User: A lone tryptophan sits in the binding site of this target, a HigA2-like helix-turn-helix domain-containing protein from Pseudomonadota. What would improve a minibinder against it?

Target: MAIEYYDSVWDAIEDTPEEALNMRLRSELMARIAGRVREWDITQKEAAHRLGITQPRLNDLLNGQINKFSLDALVNLTGPANFHLELEIEDEKGVAA

Starting binder: EEKEEDLKKIEELVESPSDEEAKKAASFLYLFLKNFDITPEEQERIVKIIEKLIEERKKKKKQ

A model of the two together, with the target as the first chain:
Amino acid sequence: MAIEYYDSVWDAIEDTPEEALNMRLRSELMARIAGRVREWDITQKEAAHRLGITQPRLNDLLNGQINKFSLDALVNLTGPANFHLELEIEDEKGVAA
Amino acid sequence: EEKEEDLKKIEELVESPSDEEAKKAASFLYLFLKNFDITPEEQERIVKIIEKLIEERKKKKKQ
């Protein structure tokens, strides 16, 4: 229920569906990285060190400061966060390629 | 308790949000939904926050 409504939020915020998609992807990565940091159950100082970033930058991530993180920067954090990232692209349903 | 304070902050943030505030609220809400167990009451509260955020952004785009 709330998750389904969430998909509409970025459409309301961004001017184009392409920008909305970009923000949704960044939001997903930020949430996954934040979840991993929570799982580590260590200080923010230690978590920042593991991620290879400063403590203030980690704090920005944990507080949802999405404007401060490009998609590129977030992708680069997936390795230190011990995620395996795969890209899968599918055609739109019901539309001939 | 900490969840209550977080939700209060988000509720305040979505009252007439700037572009930056809207993006921060949206991002933090997703973080919240993915990383915490959500009660039915909290889910309803979050839906209202999301609706408010969307409503405020639609008003801004109309102007």

Reply: The binder's second and third helices cover the site around that tryptophan. All structures and changes in binding here are predictions, not measurements. Each variant makes replacements in the best binder so far, the parent sequence, and is compared with it.

User: What about asparagine in place of Leu31, alanine in place of Leu33 and glutamine in place of Glu51?

Reply: Leu31 touches target Ala31, Ala34 and Leu62, Leu33 meets target Ala2 and Ile3, and Glu51 meets target Tyr5. The variant is expected to hurt. No reliable pose emerges, though losing two hydrophobic side chains is a plausible cause.

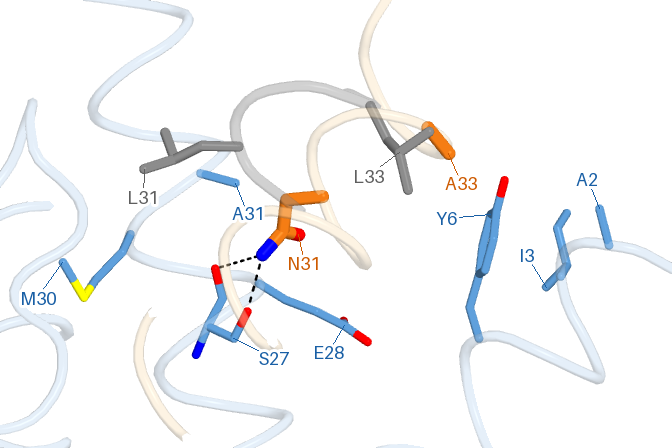
Asparagine in place of Leu31 and alanine in place of Leu33, old side chains gray and new orange, with target residues including Ala2, Ile3 and Ala31 in blue. Only one of the repeated predictions is pictured each time, with dashes for its possible hydrogen bonds; the text goes by what most predictions agree on, which may be fewer bonds.

User: And alanine in place of Ser27, with phenylalanine in place of Ile50?

Reply: Binder Ser27 lies against target Gly64 and Ile66, and Ile50 against target Tyr5 and Tyr6. The pair is predicted to be beneficial and is carried forward. Ala27 keeps the same neighbours, while Phe50 adds target Ala2 and Val9. Fuller nonpolar packing may explain it, through either replacement.

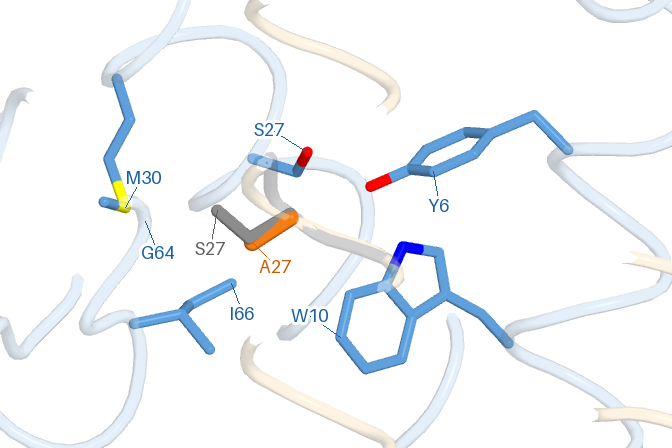
Alanine in place of binder Ser27, with target Gly64 and Ile66.

User: Aspartate in place of Tyr30, arginine in place of Lys34 and aspartate in place of Glu51?

Reply: Tyr30 nestles among target Ile3, Tyr6, Ser27, Glu28 and Ala31, hydrogen-bonding to Glu28. Lys34 touches target Ala31, and Glu51 hydrogen-bonds to target Tyr5. This variant is far inferior by the score. Its pose is uncertain, but Asp30 would remove the ring and might repel target Glu28.

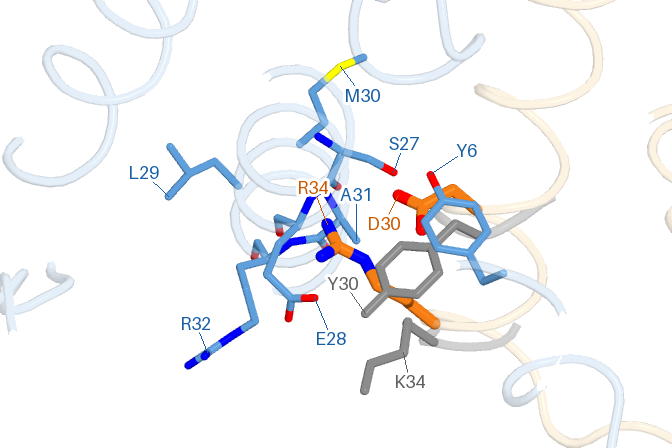
Aspartate in place of Tyr30 and arginine in place of Lys34, overlaid on the parent's pose, with target Glu28 and Ala31.

User: Serine in place of Lys24, alone?

Reply: Lys24 rests on target Gln65. The replacement is predicted to be neutral and is not kept. Ser24 only grazes target Gly64 to Ile66, suggesting the lysine's contact contributes little.

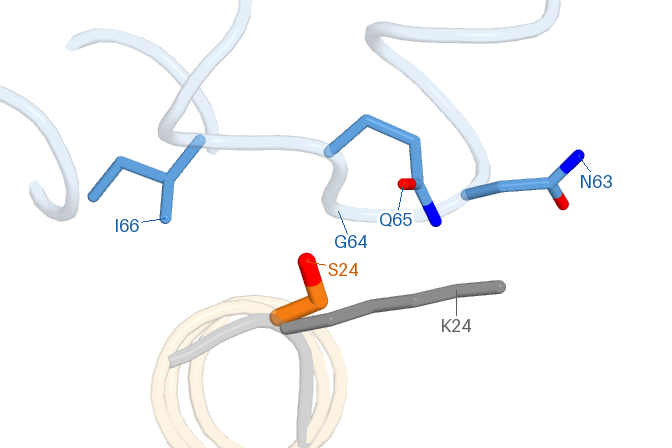
Serine in place of Lys24, with target Gly64, Gln65 and Ile66.

User: How about arginine in place of Lys23 and isoleucine in place of Leu31?

Reply: Lys23 touches target Trp10, Ile13 and Met23 and forms a salt bridge with Glu14; Leu31 meets target Ala31, Ala34 and Leu62. The pair is expected to help and joins the parent sequence. Arg23 keeps the bridge and trades target Ile13 for Asn67, while Ile31 settles against target Met30 and Ala31. Each preserves its chemical character, so shape may be the difference.

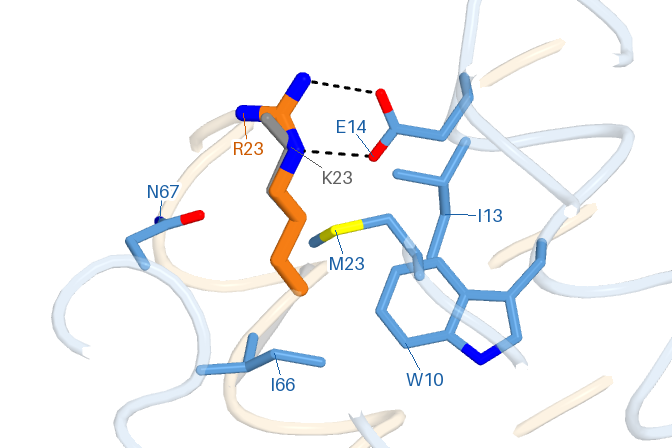
Arginine in place of Lys23, with target Trp10, Glu14 and Asn67.

User: Serine in place of Lys24, proline in place of Phe36 and alanine in place of Ile49?

Reply: Lys24 meets target Gln65, the loop residue Phe36 leans on target Arg38, and Ile49 has no lasting target contact. The combination is predicted to be deleterious. Ser24 and Pro36 hardly reach the target, and binder Asn35 loses its hydrogen bond to target Ala31. Proline may distort the loop, or alanine may loosen the binder's fold.

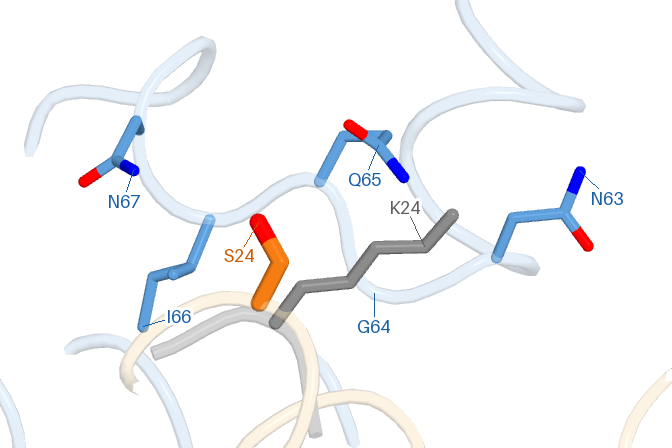
Serine in place of Lys24, with target Asn63 through Asn67.

User: Serine in place of Phe28, with phenylalanine in place of Val47?

Reply: Phe28 covers target Asn63, and Val47 touches target Ala2 and Tyr5. The variant is inferior by the score. Ser28 hydrogen-bonds to the backbone of target Asn63, and Phe47 meets target Met1 and Tyr5. Neighbouring contacts with target Ala2 disappear, perhaps through crowding.

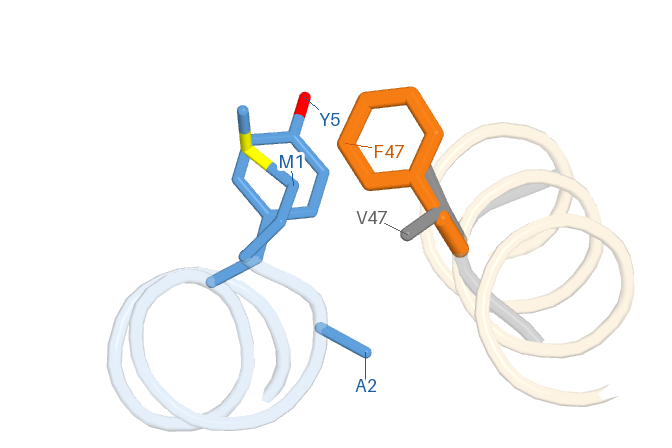
Phenylalanine in place of Val47, with target Met1, Ala2 and Tyr5.

User: Lysine in place of Val47 and leucine in place of Ile54?

Reply: Val47 meets target Ala2 and Tyr5; Ile54 meets target Ser8, Val9 and Ala12. This is expected to hurt. Lys47 keeps both partners, but Leu54 loses target Ala12. Leucine's different branching or lysine's charge may fit poorly.

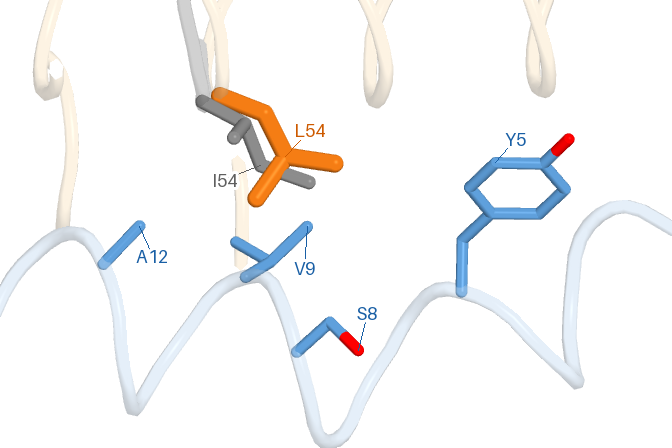
Leucine in place of Ile54, with target Ser8, Val9 and Ala12.

User: What of arginine in place of Tyr30 and phenylalanine in place of Lys61?

Reply: Tyr30 spans the patch around target Tyr6 and Glu28, and Lys61 hydrogen-bonds to the backbone of target Ala12. The pair is predicted to be strongly deleterious. Arg30 forms a salt bridge with target Glu28 but loses target Ser27 and Ala31, and Phe61 finds no stable partner. Charge pairing apparently cannot offset those losses.

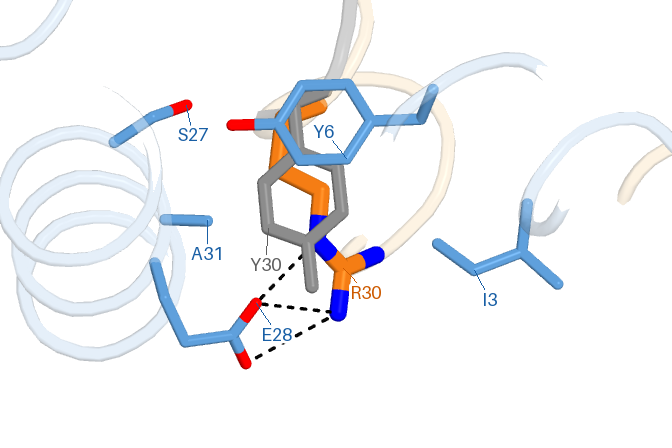
Arginine in place of Tyr30, with target Ile3, Tyr6 and Glu28.

User: Histidine in place of Phe28 and alanine in place of Val47?

Reply: Phe28 touches target Asn63, and Val47 target Ala2 and Tyr5. The variant is about level by the score, so the parent sequence stands. Both new residues keep those partners, and His28 adds a hydrogen bond to the backbone of target Asn63. The preserved packing may explain the tolerance.

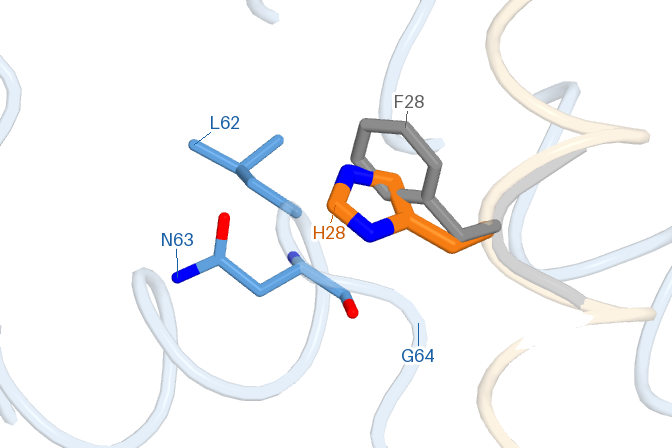
Histidine in place of Phe28, with target Leu62, Asn63 and Gly64.

User: Histidine in place of Tyr30, arginine in place of Val47 and leucine in place of Ile54?

Reply: Tyr30's target partners include Ile3 and Glu28, Val47's are Ala2 and Tyr5, and Ile54's are Ser8, Val9 and Ala12. Together the replacements are expected to hurt. His30 hydrogen-bonds to target Tyr6, Ser27 and Glu28 but loses Ile3, while Leu54 shifts to target Tyr5 and Val9. Extra polar contacts seem not to compensate for altered packing.

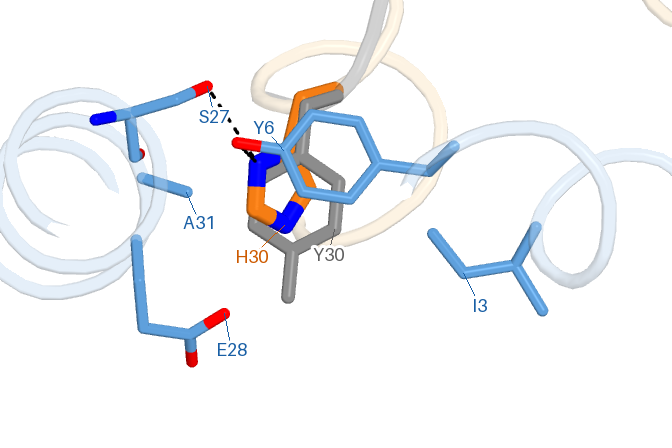
Histidine in place of Tyr30, with target Tyr6, Ser27 and Glu28.

User: Aspartate in place of Ala22, threonine in place of Ala26 and histidine in place of Asn35?

Reply: Ala22 touches target Ile13, Ala26 touches target Trp10, and Asn35 makes hydrogen bonds with target Ala31 and Arg38. The variant is expected to hurt greatly. There is no dependable pose to explain why, though larger polar groups may not fit where the alanines sit.

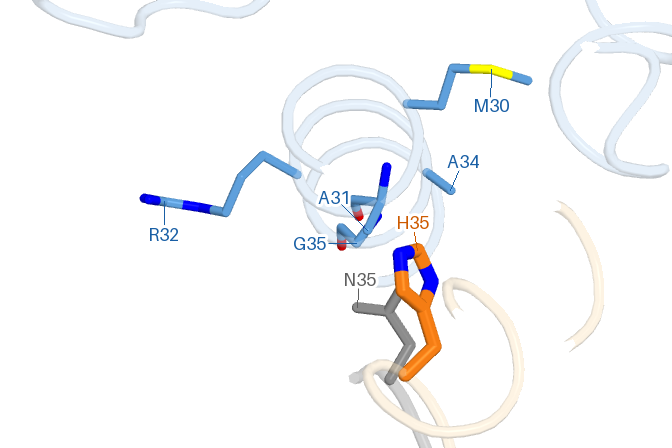
Histidine in place of Asn35, overlaid on the parent's pose, with target Ala31 and Gly35.

User: Phenylalanine in place of Arg57?

Reply: Arg57 lies on target Ala12 and Ile13, hydrogen-bonding to the latter's backbone. This variant is superior by the score and becomes the parent sequence. Phe57 covers both residues without that bond, and binder Lys61 gains packing against target Ala12. This nonpolar patch probably prefers a ring to a charge.

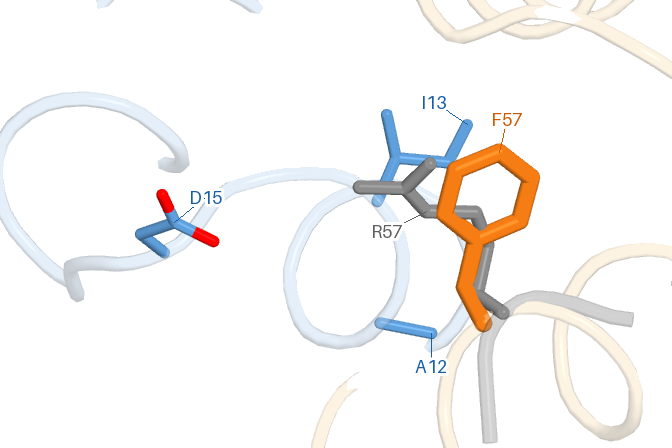
Phenylalanine in place of Arg57, with target Ala12, Ile13 and Asp15.

User: Serine in place of Lys24, with glutamine in place of Tyr30?

Reply: Lys24 meets target Gln65, while Tyr30 links target Ile3 and Tyr6 to the helix bearing Glu28. The pair is predicted to be deleterious. Ser24 merely brushes the target, and Gln30 retains only target Tyr6. Since Ser24 alone is neutral in an earlier parent sequence, losing the ring is the likelier cause.

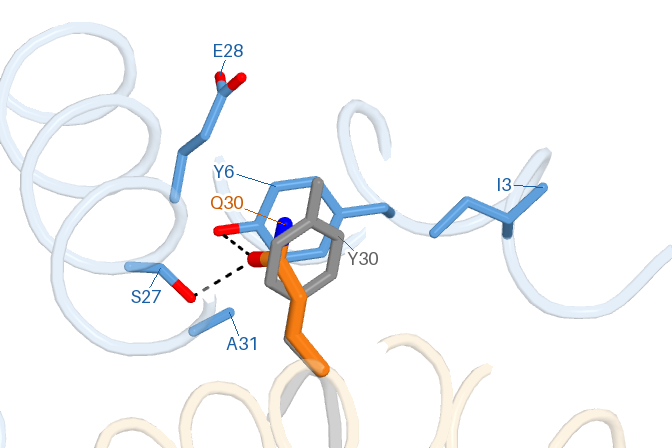
Glutamine in place of Tyr30, with target Ile3, Tyr6 and Glu28.

User: Lysine in place of Asp6, glycine in place of Ala22 and serine in place of Lys24?

Reply: Asp6 has no consistent target contact, Ala22 touches target Ile13, and Lys24 touches target Gln65. The trio is expected to help and is kept. Lys6 only skims target Asn63, as Gly22 does target Ile13 and Ser24 target Gly64 to Asn67. These faint contacts do not explain the gain.

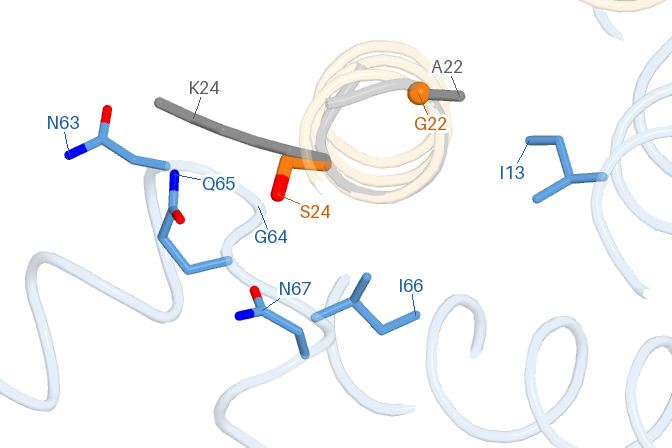
Serine in place of Lys24 and glycine in place of Ala22, with target Ile13 and Gln65.

User: Glutamine in place of Tyr30 and proline in place of Phe36?

Reply: Tyr30 occupies the patch around target Ile3, Tyr6 and Glu28, and Phe36 rests on target Arg38. By the score, the variant is inferior. Gln30 hydrogen-bonds to target Tyr6, Ser27 and Glu28 but misses Ile3, and Pro36 scarcely reaches target Arg38. Losing either ring could be responsible.

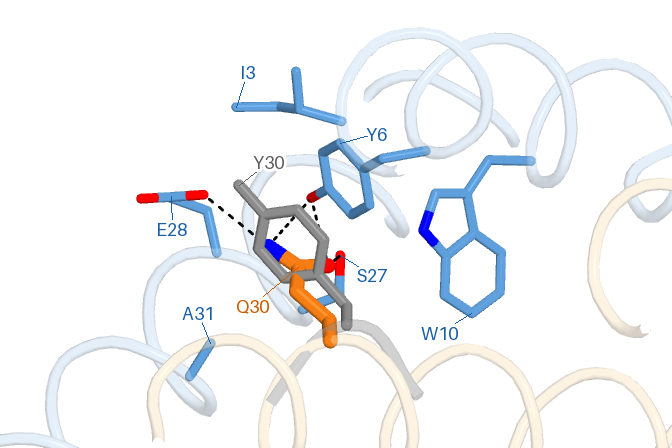
Glutamine in place of Tyr30, with target Tyr6, Ser27 and Glu28.

User: Which design comes out best, and what does this target want?

Reply: The best carries Lys6, Gly22, Arg23, Ser24, Ala27, Ile31, Phe50 and Phe57. It is far superior to the start by the score, with a confidently predicted interface.

Final binder: EEKEEKLKKIEELVESPSDEEGRSAAAFLYIFLKNFDITPEEQERIVKIFEKLIEEFKKKKKQ

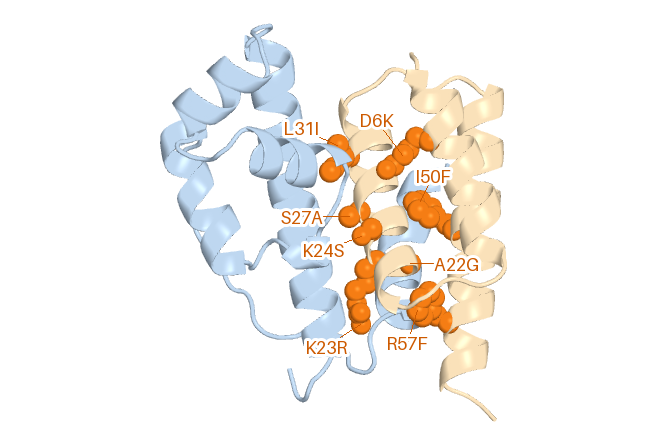
The final complex, target pale blue and binder pale orange, with side chains that differ from the start as orange spheres.

On the binder's second helix, the predictions favor Tyr30, which combines broad packing with a hydrogen bond to target Glu28. Every variant replacing it fares worse, though none changes it alone. They also favor positively charged Arg23 beside target Trp10 and Glu14, small residues at 22, 26 and 27, and hydrophobic ones at 31 and 33, followed by Phe36 against target Arg38.

On the third helix, they favor a compact residue at 47, and Phe50, Ile54 and Phe57 along the target surface from Ala2 to Ile13, with Lys61 bonding to the target's backbone. Only Phe57's predicted benefit is isolated. Judging from combined replacements, they disfavor proline at binder position 36, bulky or charged residues at 47, leucine at 54, and giving up Tyr30's packing for extra polar contacts.